Scientist: The target is a Mor transcription activator domain-containing protein from Neisseria, possibly just one domain of it. Its helical site sets alanines and methionines among arginines and glutamates, so how does a binder cover the nonpolar surface while accommodating the charges around it?

The target sequence is MKLPKLTPENLPTVRPYLPDTFLQLETVAGTQTALLLVSEHGGEQFPVAKGATVQGRRRNARITALVGEAAALRLAAYGQQRNIAIPACRKARKVLRNREIRAAYDMAEGSGMTAAALARRYGLNQRAIFNILKRNE

The starting minibinder, 68 residues long, is HMTDKEKFKELFGLIFELDKDPKLSYEENKKIGEKLIERAKSLPVEVASFLIEEIEDHIEIQEKKHNQ

Colleague: Every structure and outcome here is computed by a prediction model, not measured. At the start, the binder's first helix lays Phe8 and Phe12 against the site, and its third helix adds Val47 and Phe50. On one side, binder Lys5 and Lys9 form salt bridges with target Glu109. On the other, binder Glu53, Glu54 and Asp57 gather around target Arg121.

Scientist: With that design as the baseline, what does V47L do?

Colleague: It comes out behind in the prediction. Binder Val47 rests against target Ala103, Ala104 and Met107, whereas the leucine mutant cannot be placed reliably. Alanines let a partner approach close to the backbone, so the longer side chain may not fit.

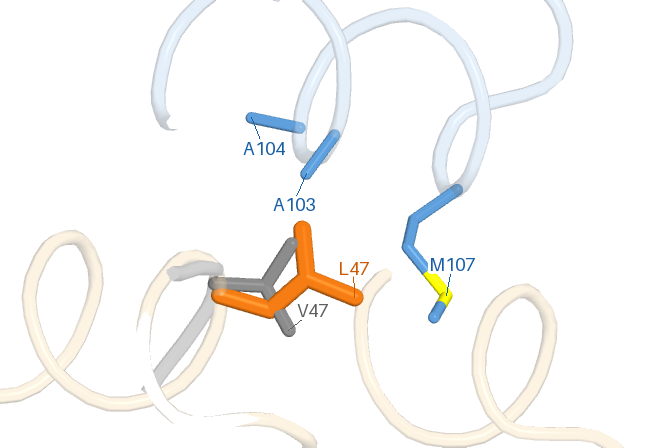
V47L overlaid on the earlier pose, with the old side chain gray, the new one orange, and target Ala103, Ala104 and Met107 blue. In every panel, a dashed line is a polar contact in that particular model; a bond that most other predictions lack is treated as absent in the text.

Scientist: What about an aromatic ring there, V47F?

Colleague: That mutant is predicted to bind worse too. Valine's fit against the target alanines and Met107 gives way to an uncertain arrangement, plausibly because the rigid ring holds the helices apart.

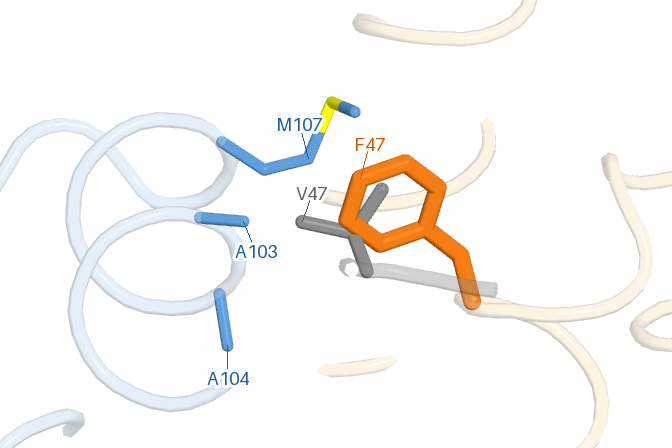
V47F beside target Ala103, Ala104 and Met107.

Scientist: How does F8L fare in the first helix?

Colleague: It scores below the baseline. Binder Phe8 covers target Ala104, Met107 and Ala108, and with leucine no dependable complex emerges. Leucine is still hydrophobic, but it probably lacks the breadth to span that patch.

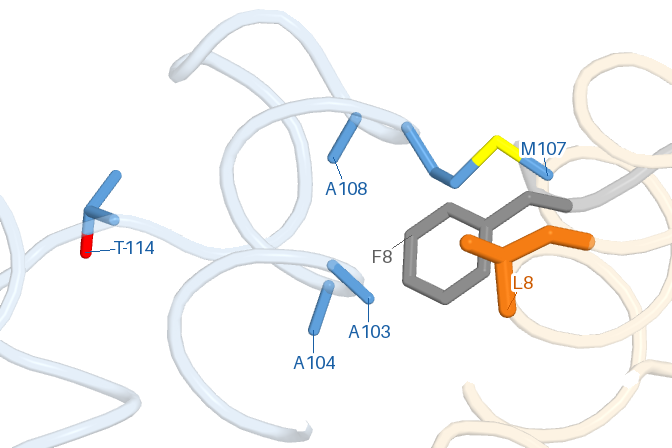
F8L with target Ala103, Ala104, Met107, Ala108 and Thr114.

Scientist: And F50Q in the third helix?

Colleague: The prediction puts it behind. Binder Phe50 lies against target Ala104, Ala117, Leu118 and Arg121, while the glutamine mutant has no clear docking position. An amide likely pays to shed water here without finding hydrogen bonds in return.

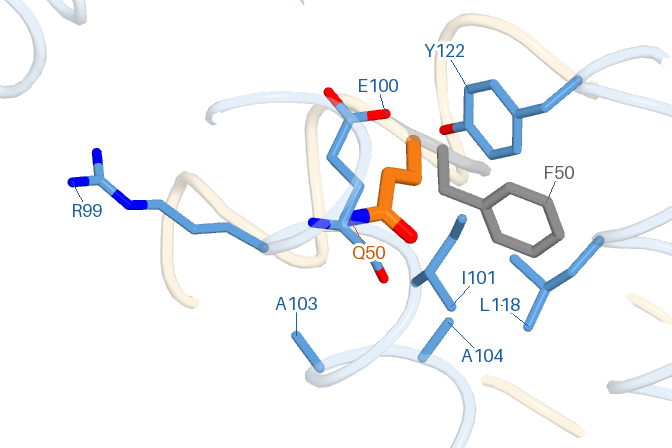
F50Q overlaid on the earlier pose, with target residues including Ala104, Leu118 and Tyr122.

Scientist: What happens with the loop mutation P44R?

Colleague: Predicted binding is worse. Binder Pro44, just ahead of the third helix, touches target Met107, and arginine leaves the binder's placement in doubt. Proline offers both a compact nonpolar surface and a restrained backbone, and either loss could matter.

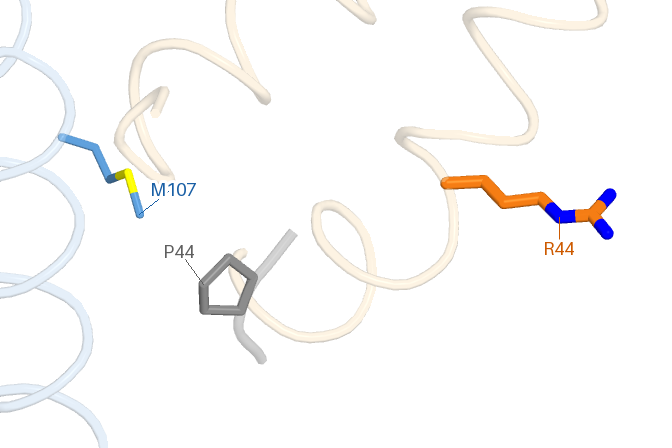
P44R overlaid on the earlier pose, next to target Met107.

Scientist: How about a flexible side chain, as in V47M?

Colleague: This one scores below the baseline. No trustworthy arrangement replaces valine's packing on target Ala103, Ala104 and Met107. Leucine, phenylalanine and methionine are all larger than valine, which suggests a size limit that flexibility cannot overcome.

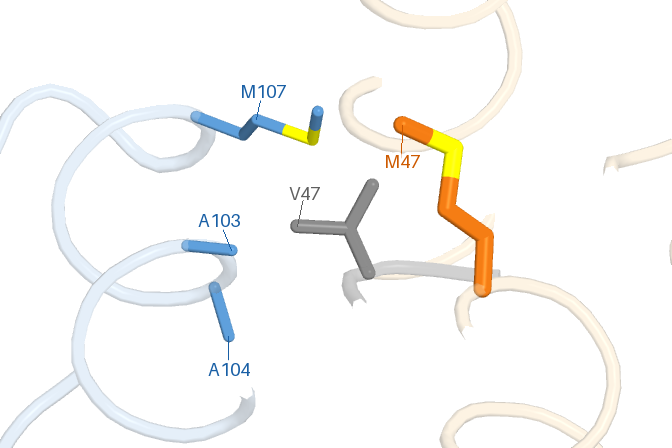
V47M near target Ala103, Ala104 and Met107.

Scientist: What does reversing a charge with E46K do?

Colleague: It comes out behind in the prediction, so the starting design remains the baseline. Binder Glu46, early in the third helix, lies against target Glu100, and the lysine mutant has no well-defined position. Lysine would seem to suit an acidic neighbour, so that contact does not explain the result.

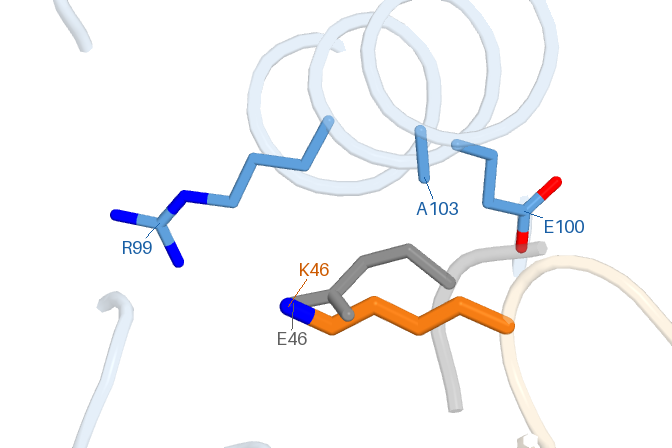
E46K with target Arg99, Glu100 and Ala103.

Scientist: And removing a side chain with E53G?

Colleague: That mutant is predicted to bind far better and becomes the baseline. Binder Glu53, in the third helix, has a salt bridge and a backbone hydrogen bond to target Arg121, and glycine keeps only the latter. Elsewhere, binder Phe8 gains packing on target Thr114, and binder Ser49 gains a hydrogen bond to target Glu100. Glycine usually destabilizes a helix, but here it may allow a closer approach or ease crowding among the binder's acidic groups.

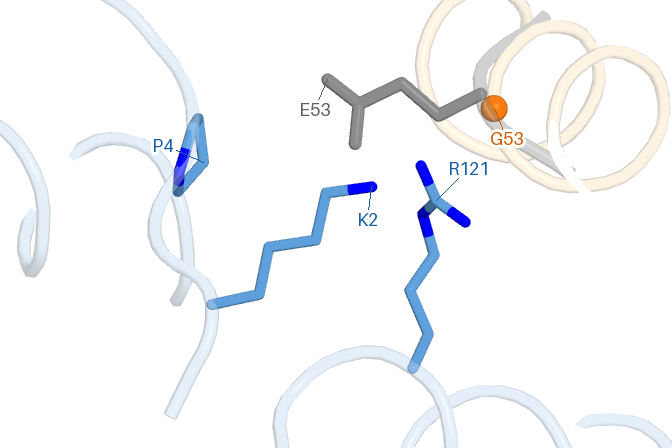
E53G with target Lys2, Pro4 and Arg121.

Scientist: With Gly53 in place, what comes of K9E?

Colleague: It scores far below the new baseline. Binder Lys9 touches target Ala108 and forms a salt bridge with Glu109, whereas glutamate holds no lasting contact. Along the first helix, binder Lys5, Phe8 and Phe16 also lose their packing on target Met107, Thr114 and Met113, respectively. Repulsion from Glu109 may be shifting the whole helix.

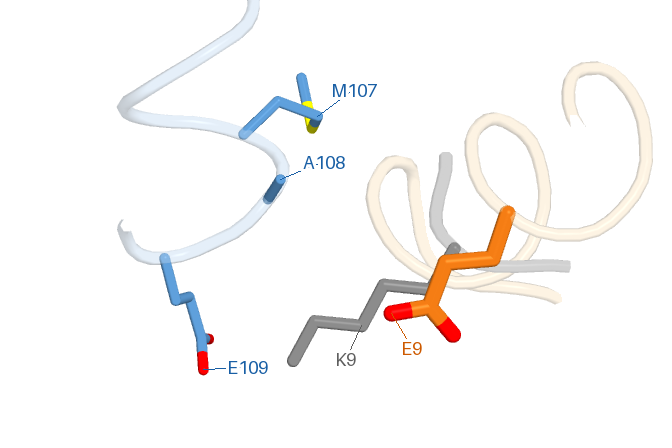
K9E beside target Met107, Ala108 and Glu109.

Scientist: Where does F8I land?

Colleague: Far behind in the prediction. In this baseline, binder Phe8 spans target Ala104, Met107, Ala108 and Thr114, and the isoleucine mutant finds no convincing fit. Together with F8L, that points to a need for the broad, flat ring.

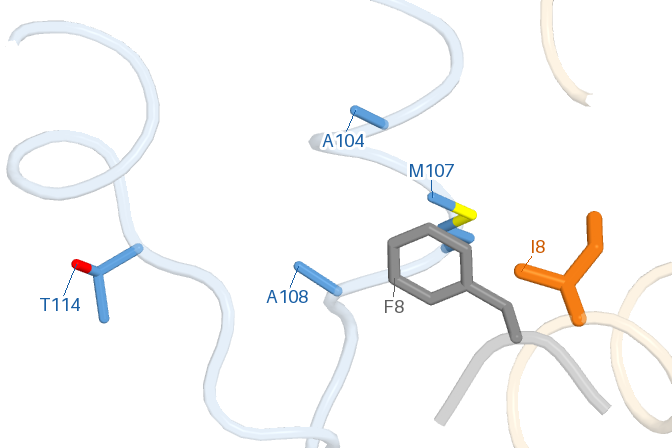
F8I among target Ala104, Met107, Ala108 and Thr114.

Scientist: K5R keeps the positive charge. How does it compare?

Colleague: It is predicted to bind far worse. Binder Lys5 lies along target Met107 and pairs with Glu109, but with arginine the complex is poorly defined. Charge alone cannot account for that, and perhaps the wider guanidinium group fits badly where lysine's slender chain sits.

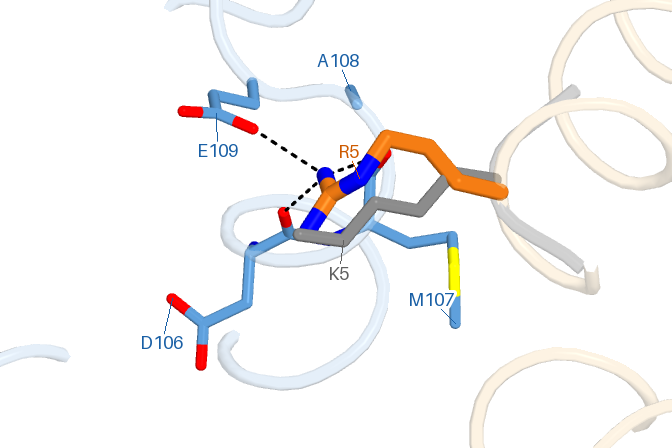
K5R with target Asp106, Met107, Ala108 and Glu109.

Scientist: What about neutralizing a charge with E46Q?

Colleague: It scores about level with the baseline, so glutamate stays. Binder Glu46 now contacts target Arg99 and Glu100, while glutamine contacts Glu100 and Ala103, and binder Ser49 loses its hydrogen bond. The negative charge seems dispensable. Lysine's poorer showing might reflect its length or repulsion from target Arg99.

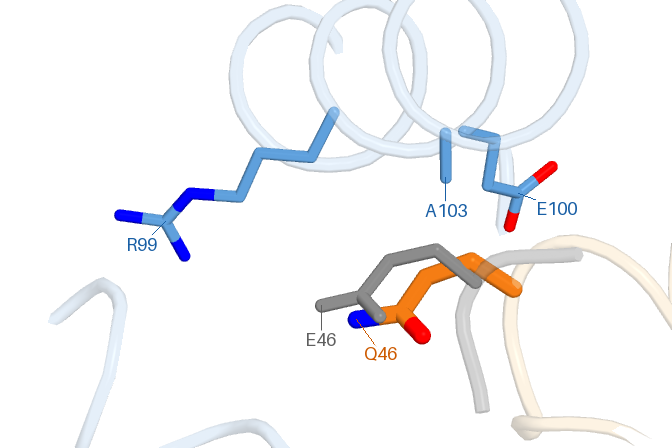
E46Q near target Arg99, Glu100 and Ala103.

Scientist: How does V47F behave alongside Gly53?

Colleague: It comes out far behind in the prediction. Binder Val47 still sits on target Ala103, Ala104 and Met107, and the ring again leaves the docking unresolved. The apparent size limit holds in both backgrounds.

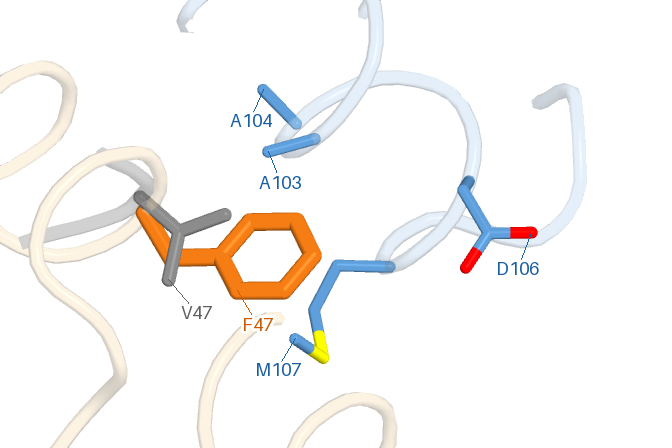
V47F overlaid on the earlier pose, with target Ala103, Ala104, Asp106 and Met107.

Scientist: And H1Q, at the binder's amino terminus?

Colleague: Predicted binding is essentially unchanged, and the mutation is not kept. Neither histidine nor glutamine makes a persistent contact with the target, which probably explains the indifference.

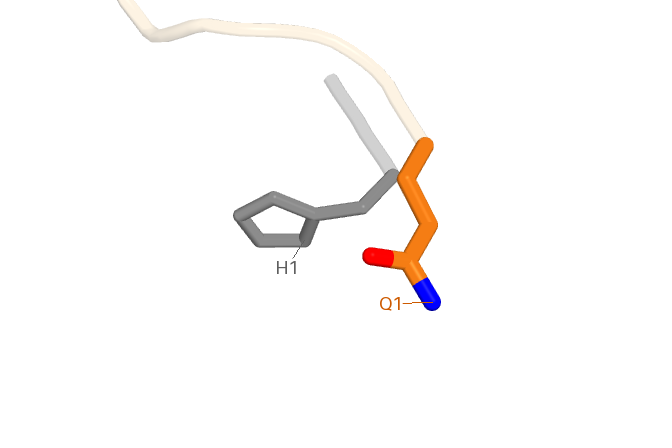
H1Q, with no target residue close enough to be drawn.

Scientist: What does S49N do in the third helix?

Colleague: It scores above the baseline and is carried forward with E53G. Binder Ser49 hydrogen-bonds to target Glu100, while asparagine only grazes that residue in this mutant. The contacts do not account for the gain.

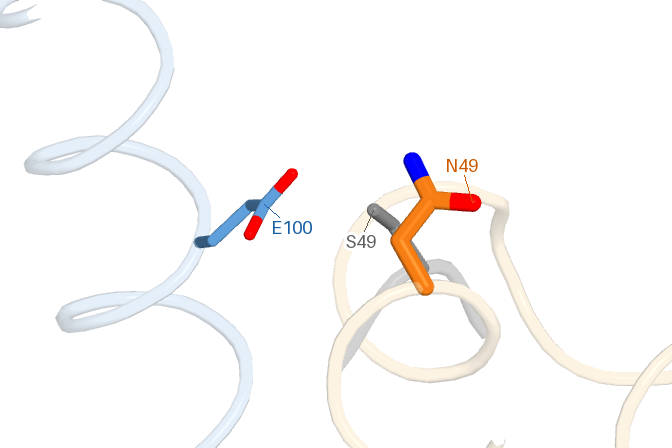
S49N beside target Glu100.

Scientist: On that background, how does F50L fare?

Colleague: The mutant is predicted to bind far worse. Binder Phe50 reaches target Ala104, Ala117, Leu118 and Arg121, but leucine meets only Tyr122. Binder Phe12 also comes off target Thr114, and binder Phe16 off target Met113. As glutamine falls short here too, the ring appears to be an anchor that helps seat both helices.

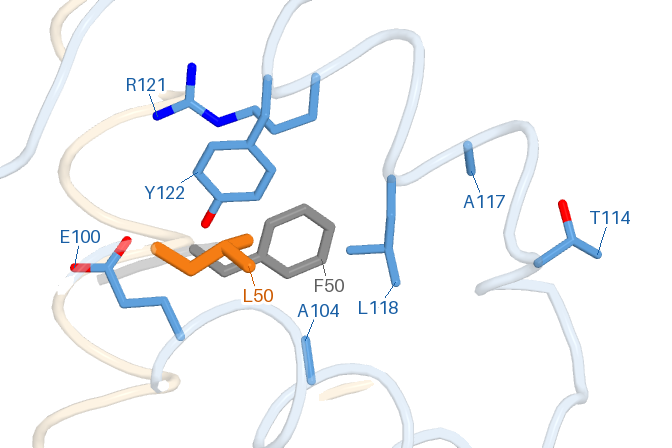
F50L with target residues including Ala104, Ala117, Leu118, Arg121 and Tyr122.

Scientist: What is the effect of D21N?

Colleague: The prediction is roughly a tie, and the baseline keeps Asp21. This binder loop position has no stable contact with the target as either acid or amide, so its charge seems to matter little.

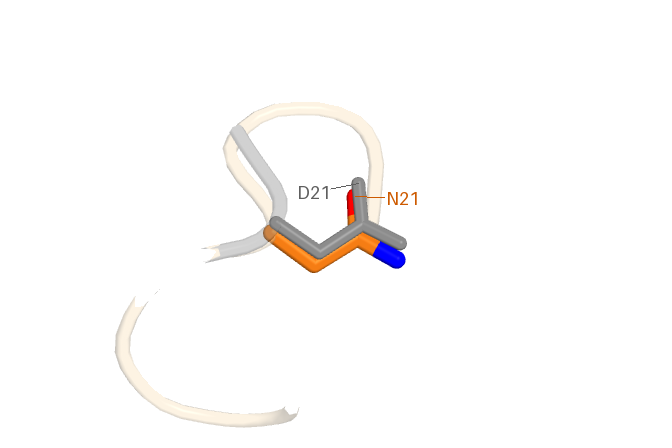
D21N, with no target residue near enough to show.

Scientist: And exchanging an acid for a hydrophobic residue, E54L?

Colleague: It comes out ahead in the prediction and joins the baseline. Binder Glu54, in the third helix, forms salt bridges with target Arg120 and Arg121, whereas leucine rests on Ala117 and Arg121. Binder Asp57 gains packing on Arg121, while binder Gly53 loses its backbone hydrogen bond to it. Arginine has a nonpolar stem, and covering that and the nearby alanine may be worth more than salt bridges that compete with water.

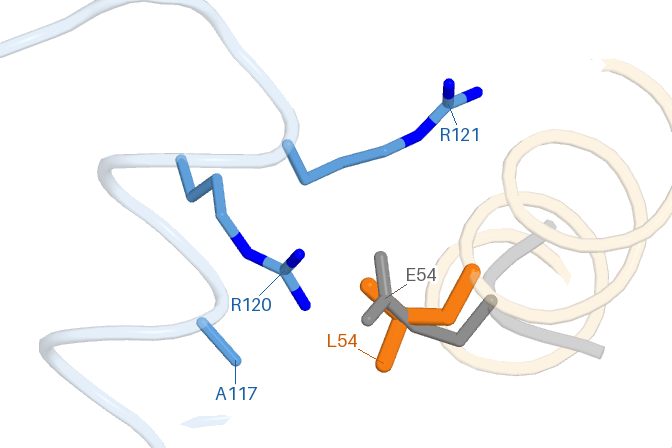
E54L with target Ala117, Arg120 and Arg121.

Scientist: How about D57I, a turn further along?

Colleague: It scores about the same as the baseline, so aspartate stays. Binder Asp57 both touches target Arg121 and pairs with its charge, while isoleucine lies against Arg120 and Arg121. Binder Phe8 and Val47 gain contact with target Ala104, and binder Asn49 gains a backbone hydrogen bond to Arg121. However, binder Phe12 leaves target Met113 and binder Glu46 leaves target Arg99, so gains and losses may cancel.

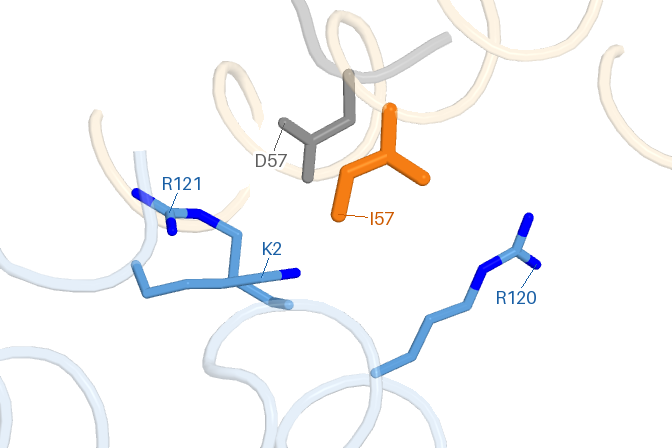
D57I near target Lys2, Arg120 and Arg121.

Scientist: Which design ranks highest overall?

Colleague: The S49N/E53G/E54L mutant, which is predicted to bind far better than the start. Its modelled interface is well defined, and in this complex binder Asn49 does hydrogen-bond to target Glu100.

Its sequence is HMTDKEKFKELFGLIFELDKDPKLSYEENKKIGEKLIERAKSLPVEVANFLIGLIEDHIEIQEKKHNQ

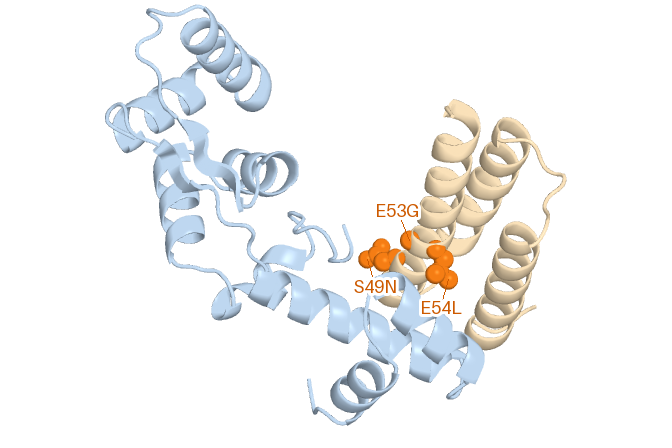
The whole final complex, with the target pale blue, the binder pale orange and the side chains changed by S49N/E53G/E54L as orange spheres.

Scientist: So what does this target want from a binder?

Colleague: The predictions favor a closely fitted nonpolar core. On the binder, that means a broad ring at Phe8 over target Met107 and Ala108, another at Phe50 against target Ala104, Ala117 and Leu118, and a compact Val47 beside target Ala103 and Met107. Binder Pro44 adds to the cover on Met107. Binder Phe12 and Phe16 extend the surface to target Met113, although no mutant tests them.

The two charged edges differ. Facing target Glu109, the predictions favor binder Lys5 and Lys9. Around target Arg121, they favor fewer acids, with glycine at binder position 53, leucine at 54, and either aspartate or isoleucine at 57. Near target Glu100, they prefer asparagine to serine at binder position 49 and accept glutamate or glutamine at 46.

The binder changes they disfavor are larger side chains at 47, smaller nonaromatic ones at 8 or 50, arginine at 5 or 44, and charge reversal at 9 or 46.